The binder covers a surface of a bacterial KTSC domain-containing protein where a short helix lies beside strands bearing aromatic side chains, bordered by loops rich in glycine and serine. It is a nanobody (VHH) of 119 residues.

Target sequence: MQPYRNLAGNSGVEAFDILHDGIKVRFVSGGTYLYDYRVPGRARVEEMKQLARAGRGLSTYIAKFGAEYAERID

Starting binder sequence: EVQLLESGGGEVQPGGSLRLSCAASGFTARYTYLSWYRQAPGKQREWVSVIDSFGNIEYAESVKGRFTISRDNAKNTLYLQMSSLRAEDTAVYYCAKFIIGSGFPERYWGQGTLVTVKP

Co-folded model of the target and the binder:
């Protein structure tokens, strides 16, 4: 899993892993969540990938659009 | 137990202003997001604005330049200052608290306050 850079210094996202049709997000308190093209859908997943790569805004995006994840992995 | 309580709704003329308040508990958790949403009759609830525990702010495009979100940690109160109100702003406004990183992501909702912009 790739560390989230957290450039704003205020994110609860610890790490992420980009997949072809999804993104895995790990939070600082534990728990890894899969977001994929089925849930929450391609548009949201692709925006999450952009924000994850940028190191800024990912946790706020999740907060705006809720806990719609496909699966909790751990 | 009520964690969030909105107030300040009412009727206003187009171009008018209102300030909404949300009394909340648990404001100070490090990864807490405080938000305003609204739901017009017959429509899906939509996000309006968010402020995080570090003071970073975002707005929906439809309200940028007209609405200002703020908070007062000493009073545990979230505000939405609304200006240049239009008929399409008529809705029930909800405050919400979203907590990331405390196990499961959880969102808590208030009961709502009605804003009516007269045609």
């Amino acid at each position: 899993m790739q560390p989230y850079r957290n450039l704003a210094g205020n994110s609860g996202v610890e790490a992420f892993d980009i997949l072809h049709d999804g993104i895995k997000v790990r939070f600082v308190s534990g728990g890894t969540y899969l977001y994929d093209y089925r849930v929450p859908g391609r548009a949201r997943v692709e925006e999450m990938k952009q924000l994850a790569r940028a190191g800024r805004g990912l946790s706020t995006y999740i907060a705006k659009f809720g806990a719609e994840y496909a699966e909790r992995i751990d | 137990e009520v964690q969030l309580l909105e107030s300040g709704g009412g009727e206003v003329q187009p171009g008018g202003s209102l300030r909404l308040s949300c009394a909340a508990s648990g404001f100070t958790a490090r990864y807490t997001y405080l938000s305003w949403y609204r739901q017009a009759p017959g429509k899906q609830r939509e996000w309006v604005s968010v402020i995080d525990s570090f003071g970073n702010i975002e707005y929906a495009e439809s309200v940028k330049g007209r609405f200002t979100i703020s908070r007062d940690n000493a009073k545990n109160t979230l505000y939405l200052q609304m200006s240049s109100l239009r008929a399409e702003d008529t809705a029930v406004y909800y405050c919400a608290k979203f907590i990331i990183g405390s196990g499961f992501p959880e969102r808590y909702w208030g009961q709502g306050t009605l804003v009516t912009v007269k045609p």

Residues are numbered sequentially along each chain, without an antibody numbering scheme. At the start, binder Y33, W47, V50 and F98 lie against the target helix spanning S59 to K64, and binder E58 forms a salt bridge with target K64. Binder Y31 and F54 meet the loop around target N10, while CDR3 reaches target F27, S29, Y33 and R72. Each design is made from, and compared with, the best so far, called the incumbent. All structures and outcomes here are computed predictions, untested by experiment.

The first design changes F to I at position 54 in CDR2, where the phenylalanine rests on target N10. Predicted affinity stands about level with that of the incumbent, and F54 is kept. Isoleucine also rests on N10, while contacts elsewhere are both gained and lost. An aromatic ring therefore seems unnecessary for covering this part of the loop.

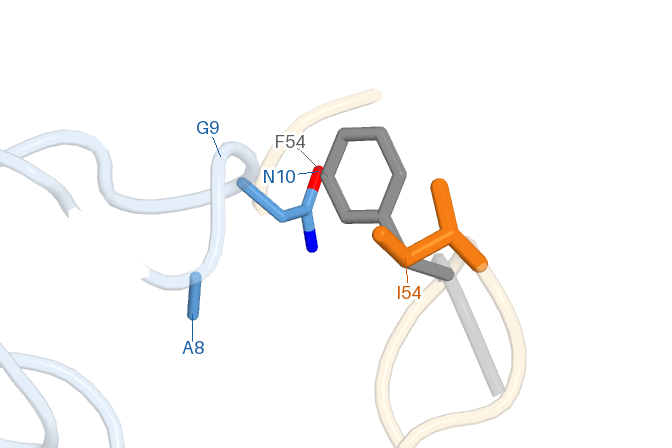
F to I at position 54 beside target A8, G9 and N10, with the old side chain gray, the new one orange and target residues blue. These views use one predicted model apiece and draw its polar contacts as dashes; the description keeps to bonds found in a majority of the models.

The second design combines F to R at position 104 with P to I at position 105, both in CDR3. The phenylalanine lies against target R72 and the proline against target Y33. Modelled binding is improved, and this design becomes the incumbent. I105 contacts target F27 as well as Y33, and its backbone hydrogen bonds to the latter. Unlike proline, isoleucine has a backbone NH to donate, and its hydrophobic side chain plausibly suits these rings. R104 stays against target R72 despite their like charges. This comparison cannot divide the credit between the mutations.

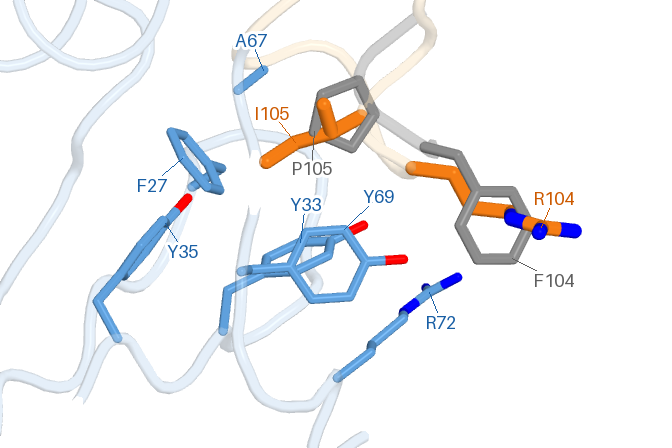
F to R at position 104 and P to I at position 105, with target F27, Y33, Y69 and R72.

The third design changes I to L at position 105, where isoleucine contacts target F27 and Y33. Binding is expected to be diminished, so I105 stays. Leucine keeps the backbone hydrogen bond and the contact with target Y33, but trades F27 for A67 and Y69. Since the side chains are isomers, shape is the likely cause: branching nearer the backbone may fit better against F27.

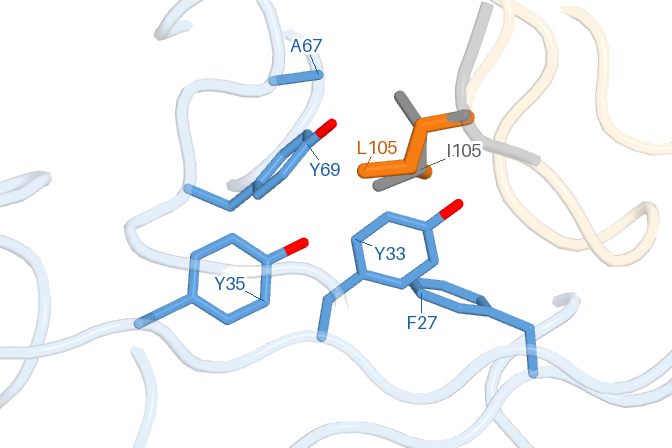
I to L at position 105, with target F27, Y33, A67 and Y69.

The fourth design changes I to V at position 100, a CDR3 residue nestled against target F27, I62 and A63. The mutation seems to hurt predicted binding greatly and is dropped. No reliable bound arrangement emerges, so new contacts cannot be described. Valine is shorter by a methylene group and may be too small to fill the space between the target's strand and helix.

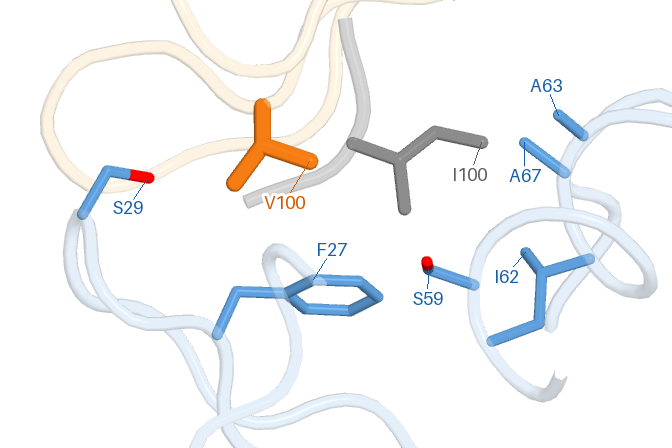
The site of I to V at position 100, with target F27, I62 and A63.

The fifth design pairs N to Q at position 56 in CDR2 with I to V at position 100. The asparagine only grazes target N10, while the isoleucine contacts target F27, I62 and A63. The pair leaves the modelled hold on the target looser, and neither mutation is kept. Q56 remains peripheral, near target A8 and N10. V100 retains F27 but loses the helix residues, consistent with insufficient reach. The contacts do not clearly explain why the penalty is milder than with valine alone.

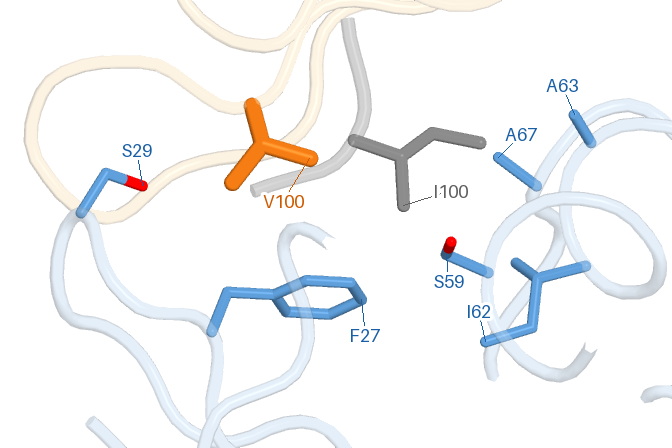
I to V at position 100, with target F27, S59, I62 and A63.

The sixth design makes L to M at position 34 in CDR1 and V to I at position 50 in CDR2. The leucine has no persistent target contact, and in the incumbent the valine just brushes target T60. Computed affinity stands above that of the incumbent, and both mutations are carried forward. I50 lies against target T60, A63 and K64, whereas M34 still makes no lasting contact. Binder W47 gains target F65, although binder D52 loses its hydrogen bond to target N10. Fuller coverage of the helix is a plausible reason, but an indirect contribution from M34 cannot be excluded.

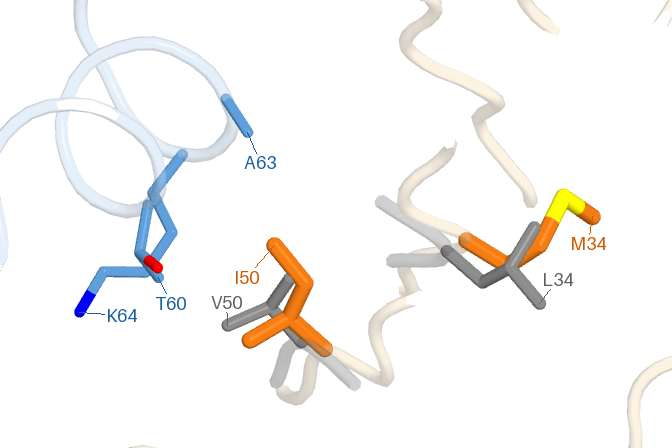
L to M at position 34 and V to I at position 50, with target T60, A63 and K64.

The seventh design combines Y to N at position 33 in CDR1 with R to Y at position 107 in CDR3. Binder Y33 hydrogen bonds to target S59 and covers T60 and A63. Binder R107 hydrogen bonds to the backbone of target I62 and A63 and touches A67. Predicted binding is severely impaired, and the incumbent stands. The binder can no longer be placed with confidence. Asparagine lacks the broad face of tyrosine, and tyrosine cannot reproduce arginine's array of hydrogen bond donors, so either mutation could undermine contact with the helix.

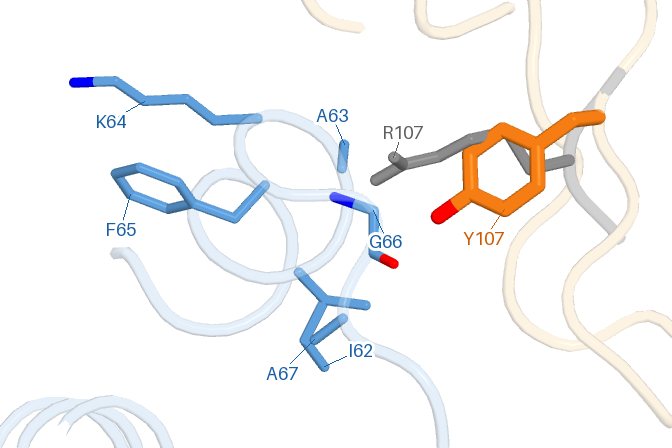
The site of R to Y at position 107, with target I62, A63, K64 and A67.

The eighth design makes I to V at position 50 and I to P at position 105. I50 covers target T60, A63 and K64, and I105 now touches target F27, Y33 and Y69. The model expects diminished binding, and both isoleucines remain. V50 reaches only K64. P105 still meets target F27 and Y33 but lacks the backbone hydrogen bond, and binder G103 loses its own bonds to target S29 and R72. Both sparser helix contact and a disturbed CDR3 backbone may contribute.

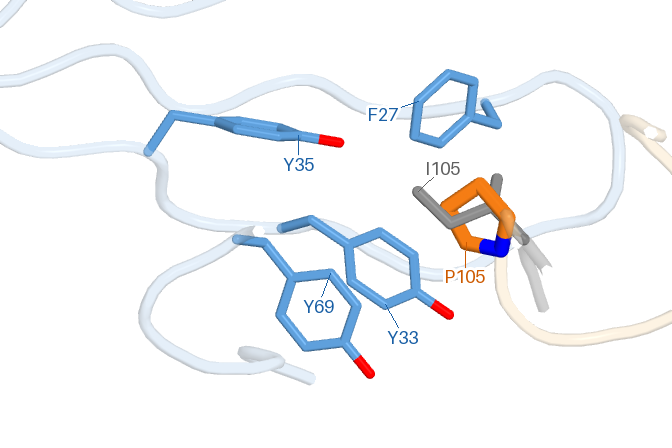
I to P at position 105, with target F27, Y33, Y35 and Y69.

The ninth design changes G to Y at position 103 in CDR3, where the glycine backbone hydrogen bonds to target R72 and to the backbone of target S29. This appears to hurt computed binding, and glycine is retained. Y103 keeps the bond to R72 but loses that to S29. Glycine permits backbone angles that other residues disfavor, which may let the loop engage both partners at once.

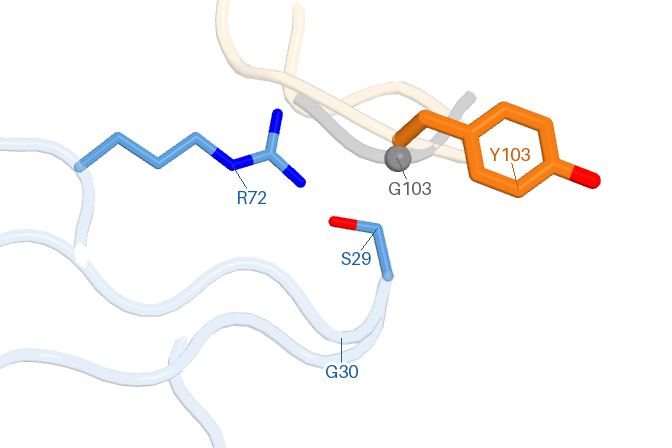
G to Y at position 103, with target S29, G30 and R72.

The tenth design joins I to V at position 100 with I to K at position 105. In the incumbent, I100 touches target G12 and F27, and I105 touches target F27, Y33 and Y69. The predicted hold is left far looser, and the pair is discarded. There is no dependable structure to inspect. Valine was already unfavorable alone, and lysine would bring a charge onto a largely nonpolar patch, although its separate effect is unknown.

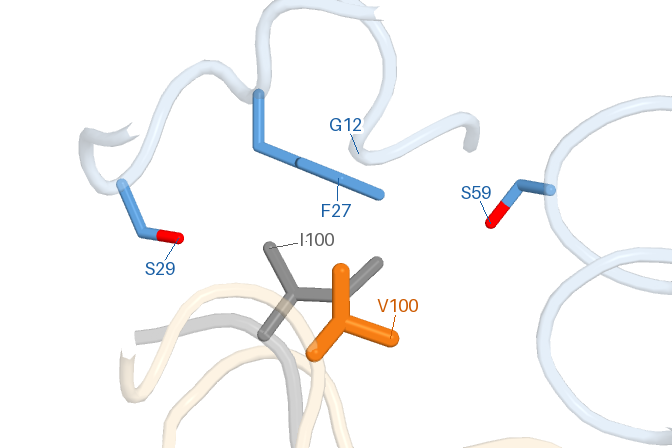
The site of I to V at position 100, with target G12, F27, S29 and S59.

The eleventh design changes S to R at position 102, a CDR3 residue in glancing contact with target S29. Predicted affinity rises above that of the incumbent, and R102 is adopted. Arginine likewise only skims S29, so the contacts do not explain the gain.

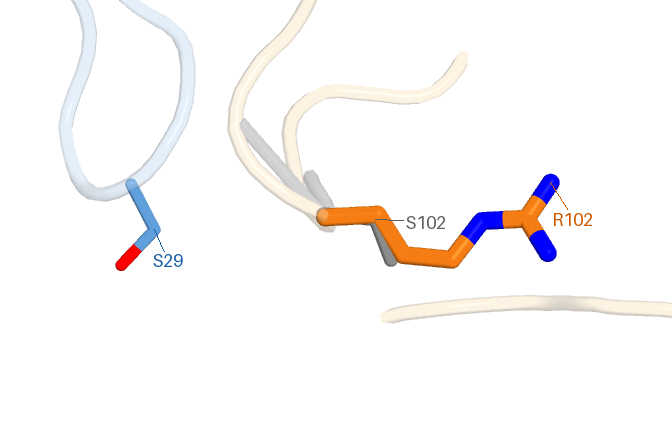
S to R at position 102, with target S29.

The twelfth design makes G to D at position 103 and R to F at position 104. The glycine bonds through its backbone to target S29 and R72, while the arginine now lightly touches target S29, G30, Y33 and R72. Modelled binding is greatly impaired, and neither mutation is kept. D103 holds R72 but loses S29, as tyrosine did, although binder G101 gains a bond to S29. F104 only grazes target Y33 and R72. An acidic residue near R72 might look attractive, but no salt bridge appears, and losing glycine plausibly accounts for part of the penalty.

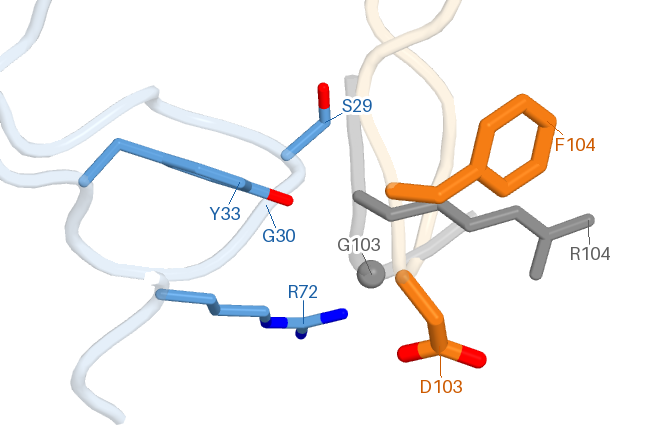
G to D at position 103 and R to F at position 104, with target S29, G30, Y33 and R72.

The thirteenth design combines R to S at position 102 with R to F at position 104. Both arginines brush target S29, and R104 also skims target G30, Y33 and R72. Binding is expected to be much diminished, so both are retained. The binder shifts on the target, with F104 settling against target Y33 and S102 still marginal at S29. Removing both positive charges may alter the loop's conformation or its longer-range electrostatics, though the contacts establish neither.

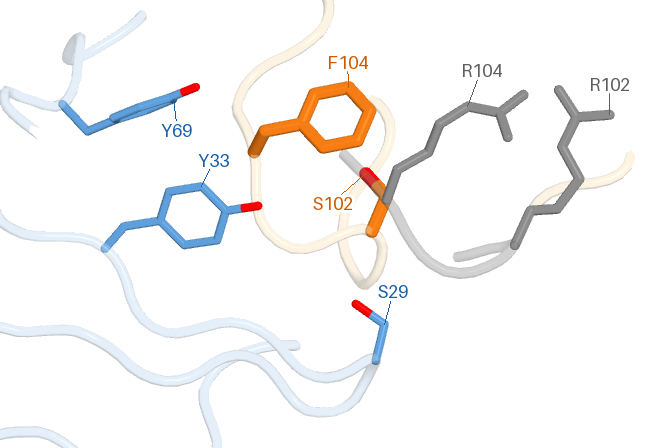
R to S at position 102 and R to F at position 104, with target S29, Y33 and Y69 and the old binder superimposed on the new pose.

The fourteenth design changes I to L at position 50, where isoleucine sits against target T60, A63 and K64. The mutation seems very damaging to predicted binding, and I50 stays. No trustworthy placement of the binder results. Leucine preserves size and hydrophobicity, which suggests that the fit against the helix depends on where the side chain branches.

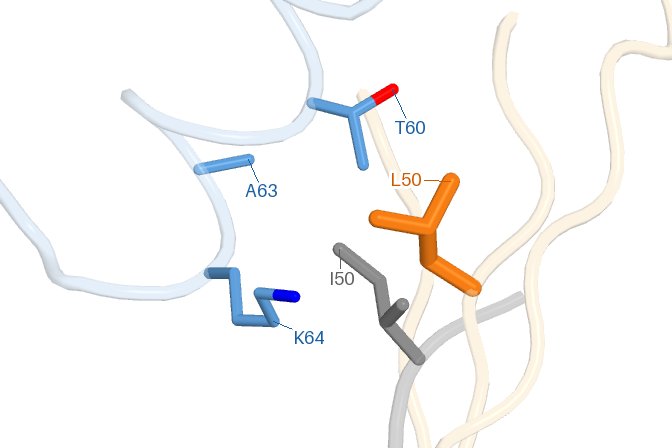
The site of I to L at position 50, with target T60, A63 and K64.

The fifteenth design pairs I to V at position 50 with F to M at position 54. The isoleucine covers target T60, A63 and K64, and the phenylalanine rests on target N10. The computed hold becomes far looser, and the incumbent is unchanged. The bound geometry is too uncertain to assign contacts. Valine's shorter reach is a reasonable suspect, since position 54 tolerated isoleucine earlier, but methionine is not examined alone and may share responsibility.

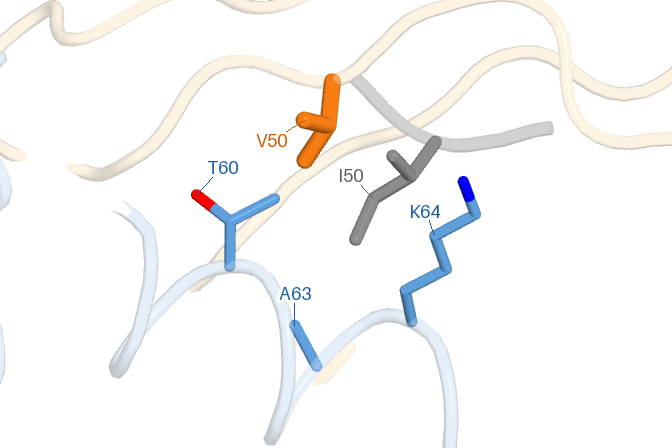
The site of I to V at position 50, with target T60, A63 and K64.

The sixteenth design makes only R to F at position 104, where arginine lightly touches target S29, G30, Y33 and R72. Predicted affinity falls below that of the incumbent, and R104 stays. Phenylalanine makes similarly faint contact with target S29, Y33 and R72, so the contacts offer little explanation. A charged, well-solvated side chain may simply suit this edge of the interface. The penalty is smaller than when D103 or S102 accompanies the mutation, suggesting that each adds a cost.

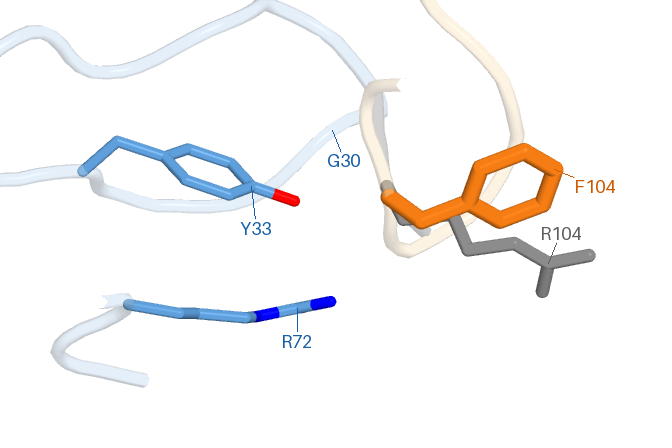
R to F at position 104, with target G30, Y33 and R72.

The best design overall is the eleventh, which differs from the start by carrying M34, I50, R102, R104 and I105. It is predicted to bind far better than the starting nanobody, and its interface is modelled with confidence.

Final binder sequence: EVQLLESGGGEVQPGGSLRLSCAASGFTARYTYMSWYRQAPGKQREWVSIIDSFGNIEYAESVKGRFTISRDNAKNTLYLQMSSLRAEDTAVYYCAKFIIGRGRIERYWGQGTLVTVKP

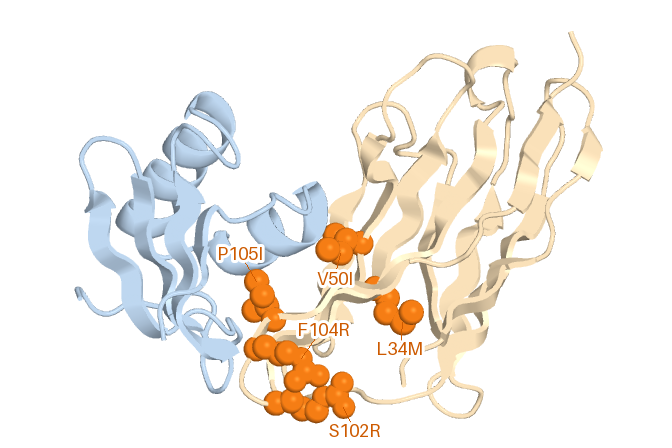
The whole final complex, with the target pale blue, the binder pale orange and side chains that differ from the start as orange spheres.

The predictions favor closely fitted hydrophobic side chains at the center of this interface: isoleucine at binder position 50 against the target helix, at 100 against target F27, and at 105 against target F27 and Y33. They also favor a CDR3 backbone able to hydrogen bond, through G103 to target S29 and R72 and through I105 to target Y33. Binder Y33 and R107 bond to the helix and are best retained, though they are only changed together. Binder Y31, Y37, W47, E58 and F98 also contact the target but are never varied.

At the periphery, arginine is favored at binder positions 102 and 104 despite little direct contact, and position 54 accepts phenylalanine or isoleucine. The predictions argue against valine at 100, leucine at 50 or 105, and replacing G103. Valine at 50 and proline or lysine at 105 also look unfavorable, on the weaker evidence of paired mutations. Where the binder meets the helix and the aromatic patch, even a conservative substitution can cost predicted affinity.